Engineer: The target is a Nocardiaceae protein containing a LytR/CpsA/Psr regulator C-terminal domain, and our sequence may cover just one domain. The site is mostly loops, with some strand and a little helix. The binder is a 94-residue minibinder.

Target sequence: MPPSSTTAPPTTTPAPTTPTGAAAKSVPVRVLNNSMIAGLAGKTANQLTAEGWNVVETGNYPGVNIPKTTVYYGNSAGDKEAGLAIAQELGITAEPKSSGLGESSPGVTVIVTGN

Starting binder: SEDEGLSEEERNRRNQRLAARIVKALEKSPKALEALERYEPDPSVKESERDYRRLLKLFRKIVAGEASPNTIRIALMYLANNPGMSEAIAKALD

The two are predicted to dock like this:
Amino acid sequence: MPPSSTTAPPTTTPAPTTPTGAAAKSVPVRVLNNSMIAGLAGKTANQLTAEGWNVVETGNYPGVNIPKTTVYYGNSAGDKEAGLAIAQELGITAEPKSSGLGESSPGVTVIVTGN
Amino acid sequence: SEDEGLSEEERNRRNQRLAARIVKALEKSPKALEALERYEPDPSVKESERDYRRLLKLFRKIVAGEASPNTIRIALMYLANNPGMSEAIAKALD
């Protein structure tokens, strides 16, 4: 038995990709509809809630037109990790709130458009 | 009862046509704004009350001739996504 290969205790720290950490799952998630298709925000919110995300709001987006469904993450701890994980689970793009929405409020906002 | 049996796509199209009719009427008279002012949003649904308050502001801008194209888009979206409110407004317009 080679002793050097069995002496390595796990040196890996908890990775955000192997189950998303509890801090990321506590990040507030808002799901907002930017389309005339009723119920899109609710459908996405139900999916994210079933996957353990902390969806705190659904509603209609009052801002500028955003042409495709996108995840926007803030600059607070865990926001980017949560945003990237949500985007991967939904199969869509993630961007910083600062570049996409022009703001940096805490949490993750998912804008759904039906595209 | 008339909505029963409609597909999801048919309901969406109906909601969108209703929204368009309301905004067009609002551009011609304040009657749709007056109808909205009388509407009582369901207080148990926070989304509905928030949309109601925002829609009042948008309607006032439209009546005042101060609406941007984005104002019109958001008003249409809010109406289409709140069909009970839209039906009440449209009923008041006759």

Analyst: Every structure and effect here comes from computation, not measurement. The binder's helix 4 lies across two target loops, one around Met36 and one around Pro62. Helix 3 meets the strand from Glu57 to Asn60, and helix 1 reaches Met36, Ile37 and Lys43. Each mutant is compared with the incumbent, the best design so far.

Engineer: Any predicted binding penalty from A80Y?

Analyst: Yes, a large one. The binder's Ala80, in helix 4, rests against target Met36. With tyrosine there, no reliable complex emerges, probably because the ring needs more room than a methyl group.

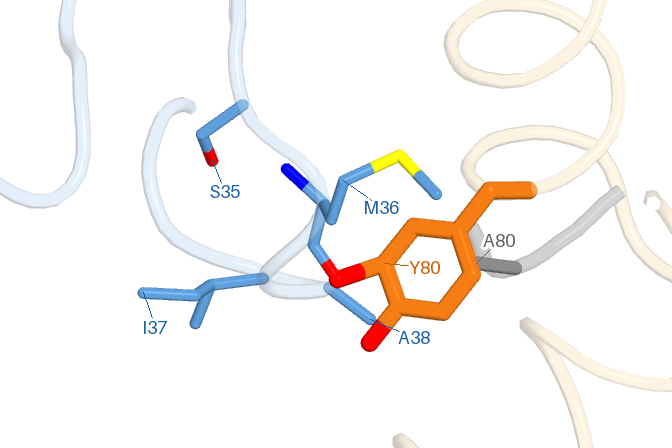
A80Y near target Ser35 to Ala38, with the old side chain gray, the new one orange and target residues blue. Here and below, any dashes link polar atoms that lie close in one sampled model; some don't hold up in repeat predictions, and the text doesn't count them.

Engineer: Is the M77L mutant predicted to bind more strongly?

Analyst: No, it appears comparable. In helix 4, leucine keeps methionine's packing against target Asn34 and Ser35 and adds Asn60. The binder's Asn81 trades hydrogen bonds to Asn60 and the Ala38 backbone for one to Asn33. Met77 stays.

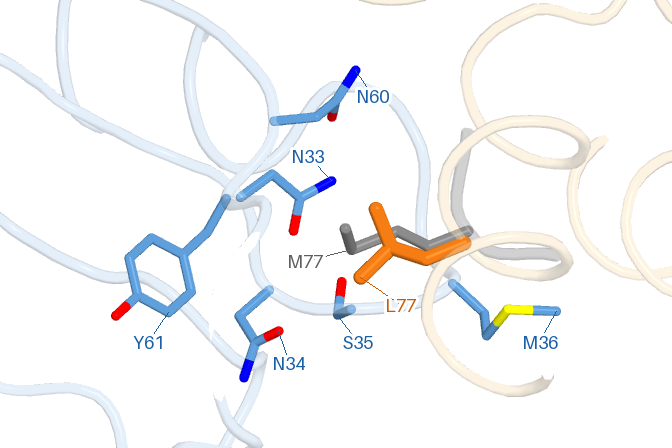
M77L beside target Asn34, Ser35 and Asn60.

Engineer: How would you classify predicted binding with M77P?

Analyst: Sharply decreased. The packing against target Asn34 and Ser35 gives way to an uncertain placement. Proline lacks a backbone NH and likely distorts helix 4, which leucine would not.

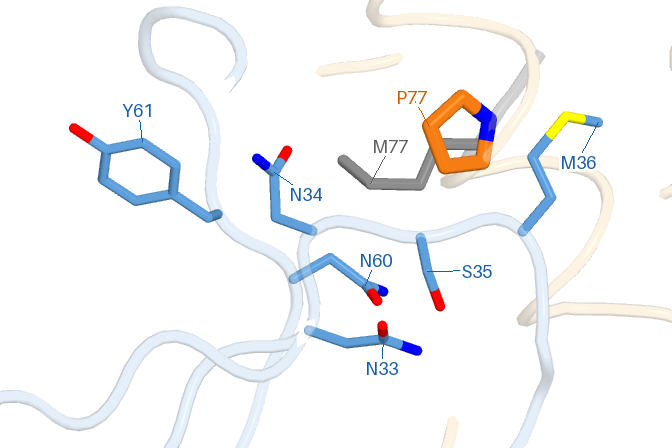
M77P overlaid on the earlier pose, near target Asn34 and Ser35.

Engineer: D51R would impair recognition of the target. True?

Analyst: True, and severely, by prediction. Asp51 in the binder's helix 3 hydrogen-bonds to target Asn60, while the mutant has no dependable binding mode. Long, positive arginine is presumably a poor substitute for a short hydrogen-bond acceptor.

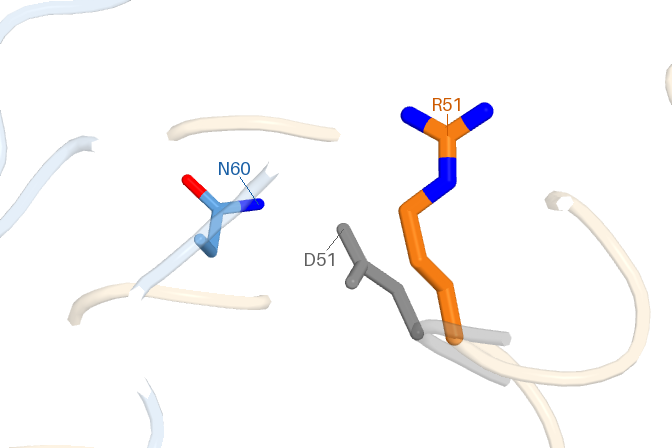
D51R overlaid on the earlier pose, near target Asn60.

Engineer: What's the verdict on R50H?

Analyst: Unfavorable, with weaker predicted binding. From helix 3, Arg50 packs and forms a salt bridge with target Glu57, and hydrogen-bonds to the Thr58 backbone. The shorter histidine holds no lasting contact.

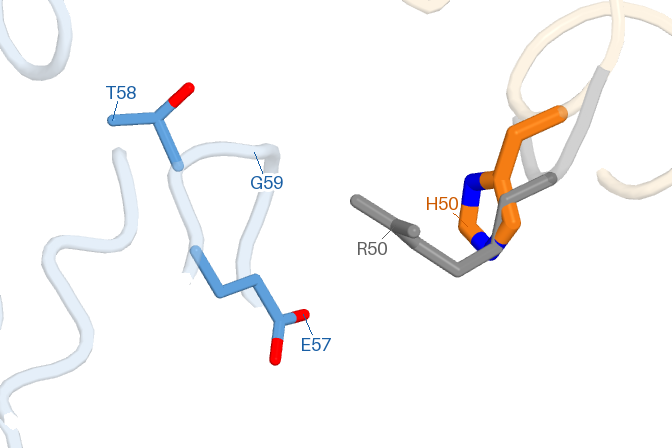
R50H beside target Glu57, Thr58 and Gly59.

Engineer: Does R73Y carry a predicted penalty?

Analyst: Yes, a heavy one. Arg73 in helix 4 hydrogen-bonds to target Asn34 and the Gly63 backbone, and lies against Asn65. Tyrosine leaves the complex unresolved, perhaps because one hydroxyl cannot replace arginine's several donors.

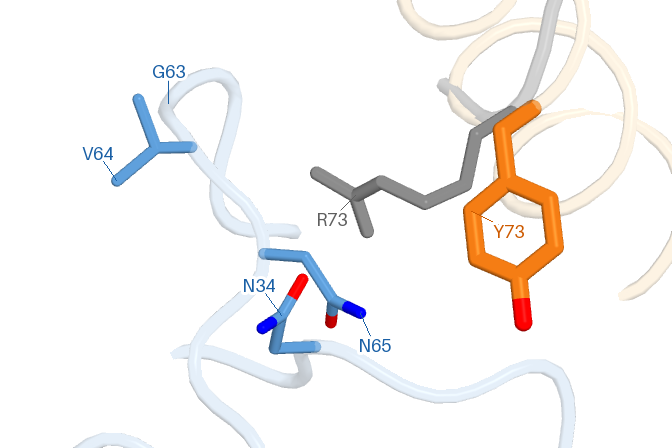
R73Y overlaid on the earlier pose, near target Asn34, Gly63 and Asn65.

Engineer: Is R50N expected to bind more strongly?

Analyst: No, more weakly. Like histidine, asparagine gives up the contacts with target Glu57 and Thr58 and makes no stable replacements. The starting design remains the incumbent.

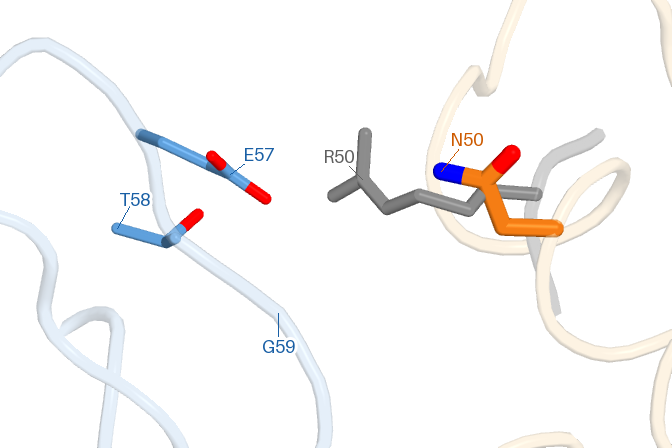
R50N beside target Glu57, Thr58 and Gly59.

Engineer: Is predicted binding increased, decreased or unchanged with I74L?

Analyst: Increased. Both side chains pack from helix 4 onto target Pro62, but leucine may fit the ring better, and it generally suits helices. The binder's Arg54 gains a hydrogen bond to the Asn60 backbone. Asn81 switches partners as it does in the neutral M77L, so that alone is an unlikely explanation. This mutant becomes the incumbent.

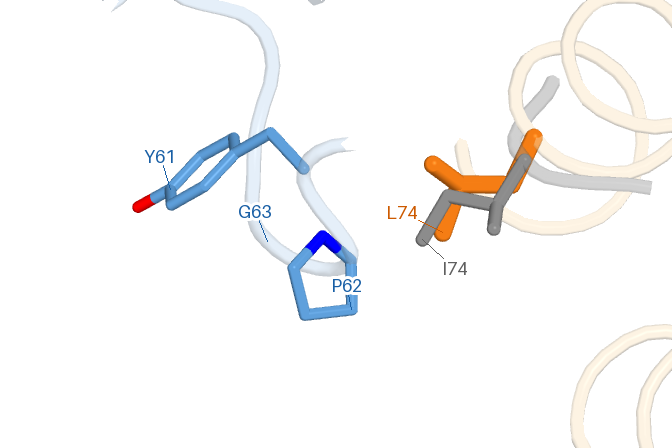
I74L beside target Tyr61, Pro62 and Gly63.

Engineer: Would A80E impair recognition?

Analyst: Yes, predicted recognition suffers badly. Alanine's contact with target Met36 is replaced by no convincing arrangement. Glutamate and tyrosine differ chemically but both exceed alanine in size, which suggests tight space.

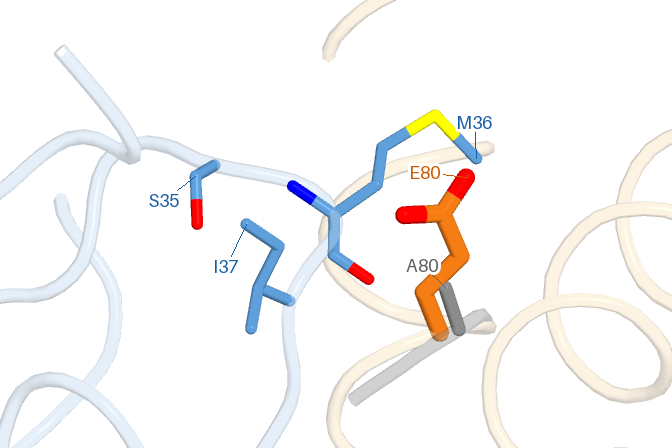
A80E overlaid on the earlier pose, near target Ser35, Met36 and Ile37.

Engineer: And the verdict on G84K?

Analyst: Neutral, with predicted binding about the same. Neither glycine nor lysine at this helix 5 position keeps in touch with the target. The mutation isn't retained.

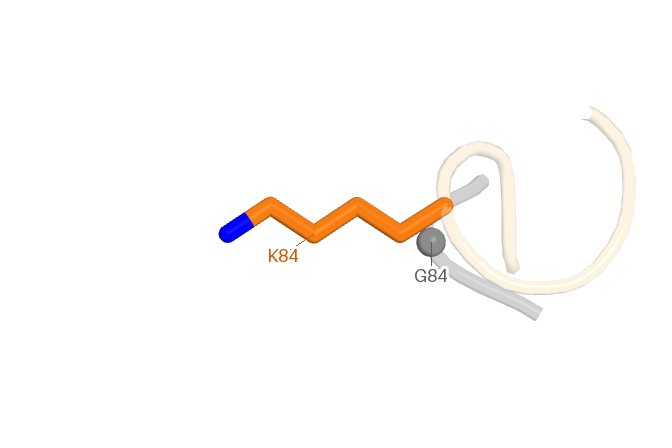
G84K, with no target residue close enough to be drawn.

Engineer: Any expected cost from E8K?

Analyst: Yes, a steep one. Glu8 in the binder's helix 1 forms a salt bridge with target Lys43, and the mutant cannot be placed with confidence. Turning that attraction into repulsion is the likely cause.

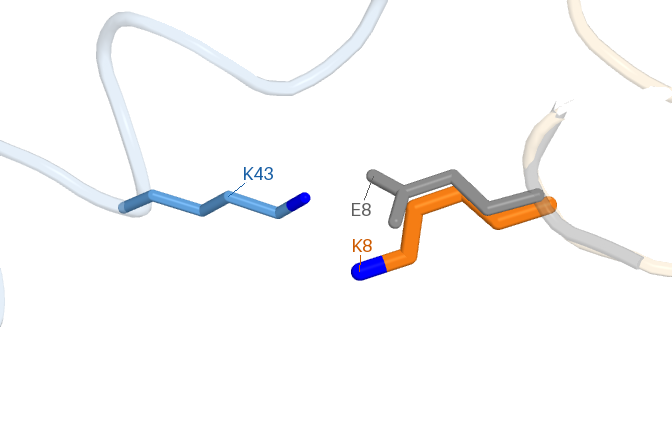
E8K overlaid on the earlier pose, near target Lys43.

Engineer: Is R73M predicted to bind more tightly?

Analyst: No, far more weakly, with no trustworthy complex. Methionine is long and flexible like arginine but cannot donate hydrogen bonds to target Asn34 or Gly63. Reach alone seems insufficient.

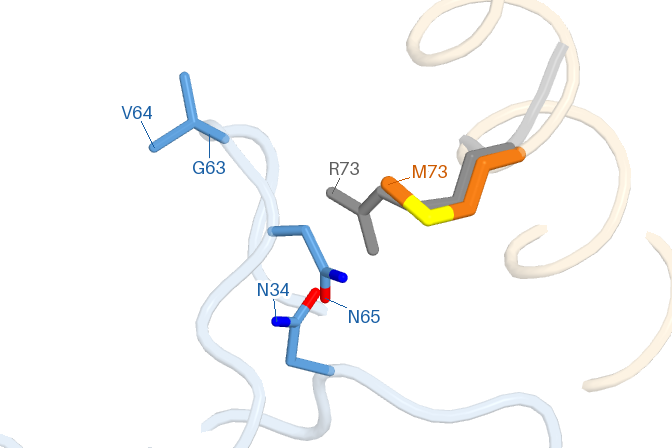
R73M overlaid on the earlier pose, near target Asn34, Gly63 and Asn65.

Engineer: How does L74R classify for predicted binding?

Analyst: Greatly decreased. Leucine covers target Pro62, whereas arginine yields no settled docking. Since isoleucine also works here, the proline ring probably needs a compact nonpolar partner.

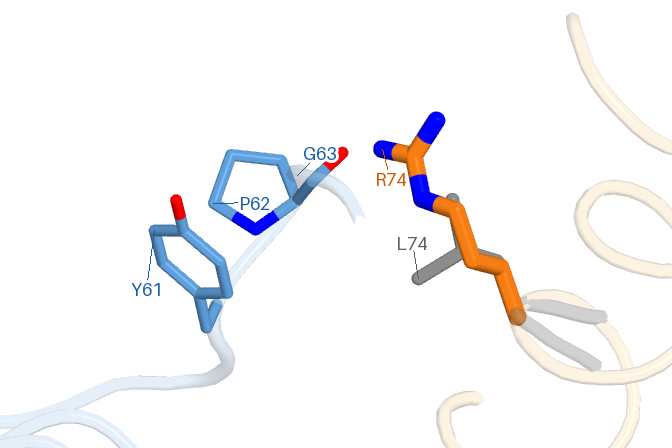
L74R overlaid on the earlier pose, near target Tyr61, Pro62 and Gly63.

Engineer: R50E would impair recognition. True?

Analyst: Not true; predicted recognition improves. Yet the salt bridge to target Glu57 and the bond to the Thr58 backbone disappear, and glutamate makes no persistent contact. The binder's Arg54 also loses its hydrogen bond to Asn60, and Arg73 its bond to Asn34. The contacts don't explain the gain, especially as histidine and asparagine fare worse, albeit before I74L. The new incumbent carries I74L and R50E.

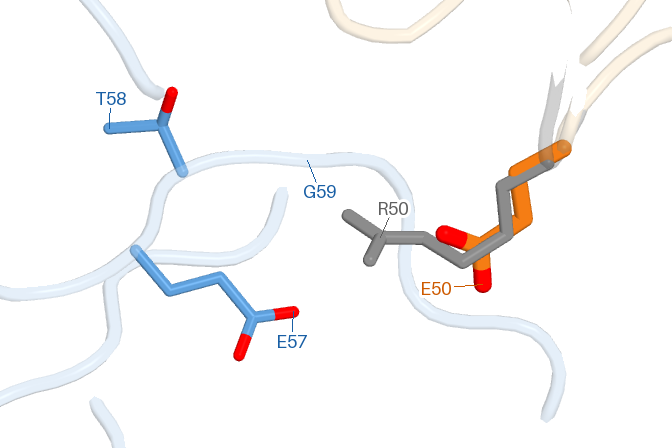
R50E beside target Glu57, Thr58 and Gly59.

Engineer: What's the verdict on R73F?

Analyst: Very unfavorable, with much weaker predicted binding. Phenylalanine packs against target Asn34 and Asn65 but loses arginine's hydrogen bond to the Gly63 backbone, and the binder's Glu47 lets go of Gly59. Together with tyrosine and methionine, this suggests packing cannot replace arginine's charged, hydrogen-bonding tip.

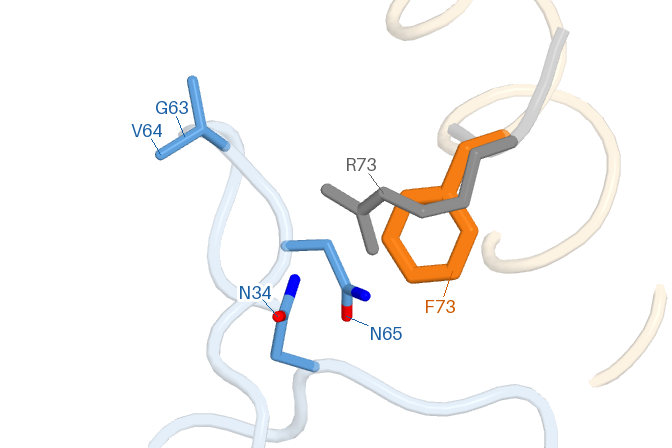
R73F beside target Asn34, Gly63 and Asn65.

Engineer: Is there a predicted penalty for E47N?

Analyst: None; it's a bonus. Glu47, in a binder loop, lies against target Thr58 and Gly59 and hydrogen-bonds to the Gly59 backbone. Asparagine only grazes them, while the binder's Lys46 now settles against Thr58. That contact may help, as may shedding negative charge near target Glu57. E47N joins the incumbent.

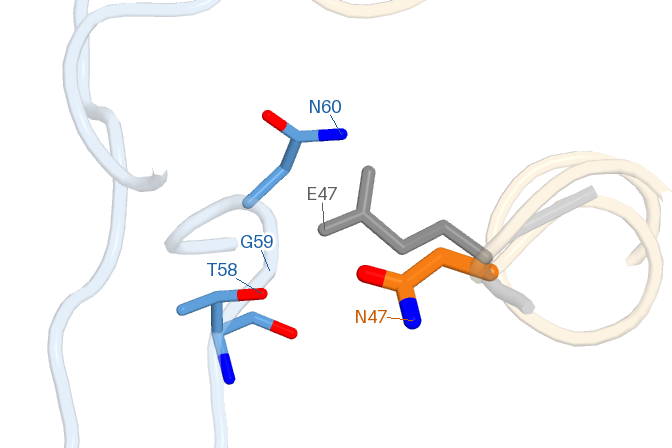
E47N beside target Thr58, Gly59 and Asn60.

Engineer: Is the Y78V mutant expected to bind more strongly?

Analyst: No, much more weakly. Tyr78 in helix 4 spans target Asn60 and Pro62, and with valine no credible binding mode remains. Valine is probably too short to cover both, and it suits helices less well.

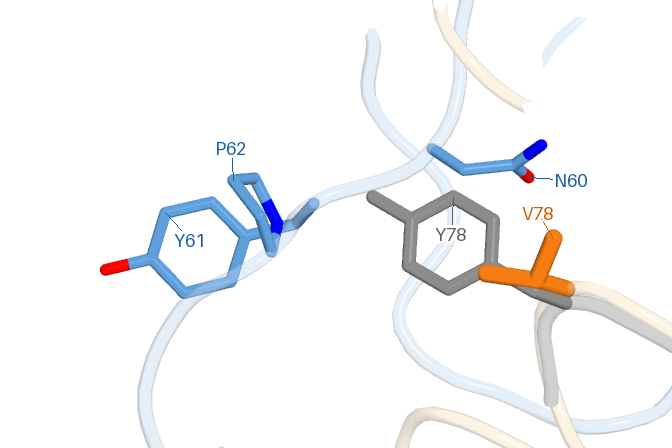
Y78V overlaid on the earlier pose, near target Asn60, Tyr61 and Pro62.

Engineer: Which design comes out best overall?

Analyst: The one carrying I74L, R50E and E47N. It is predicted to bind far better than the start, with a confidently modelled interface.

Final binder: SEDEGLSEEERNRRNQRLAARIVKALEKSPKALEALERYEPDPSVKNSEEDYRRLLKLFRKIVAGEASPNTIRLALMYLANNPGMSEAIAKALD

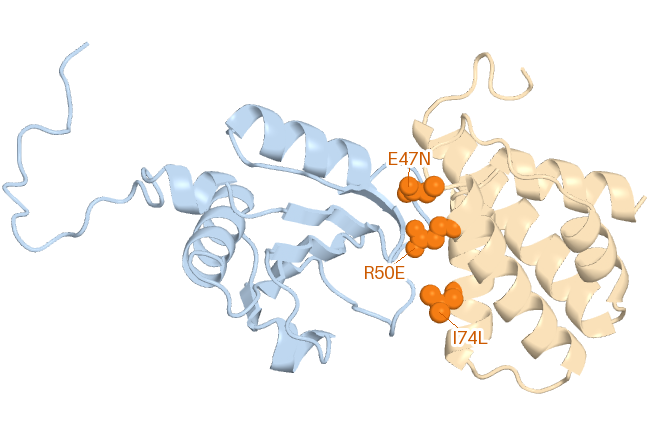
The whole final complex, with the target pale blue, the binder pale orange and side chains that differ from the start as orange spheres.

Engineer: So what does this target want from a binder?

Analyst: The predictions favor an intact helix 4 across the two target loops. On the binder, that means small Ala80 against Met36, methionine or leucine at 77 against Asn34 and Ser35, leucine at 74 on Pro62, and broad Tyr78 over Asn60 and Pro62. Arg73 supplies hydrogen bonds to the Gly63 and Val64 backbone. Beyond that helix, they favor Asp51 facing target Asn60 and Glu8 facing Lys43. The binder's Asn12, Gln16, Arg54, Asn70, Leu76 and Asn81 also make contacts, but are untested.

Near the target strand, the predictions prefer Asn47 and Glu50, even though Glu50 sits close to like-charged Glu57, so more contacts need not mean a better design. They disfavor histidine or asparagine at 50, bulk at 80, proline at 77, valine at 78, uncharged replacements for Arg73, and positive charge at 8, 51 or 74.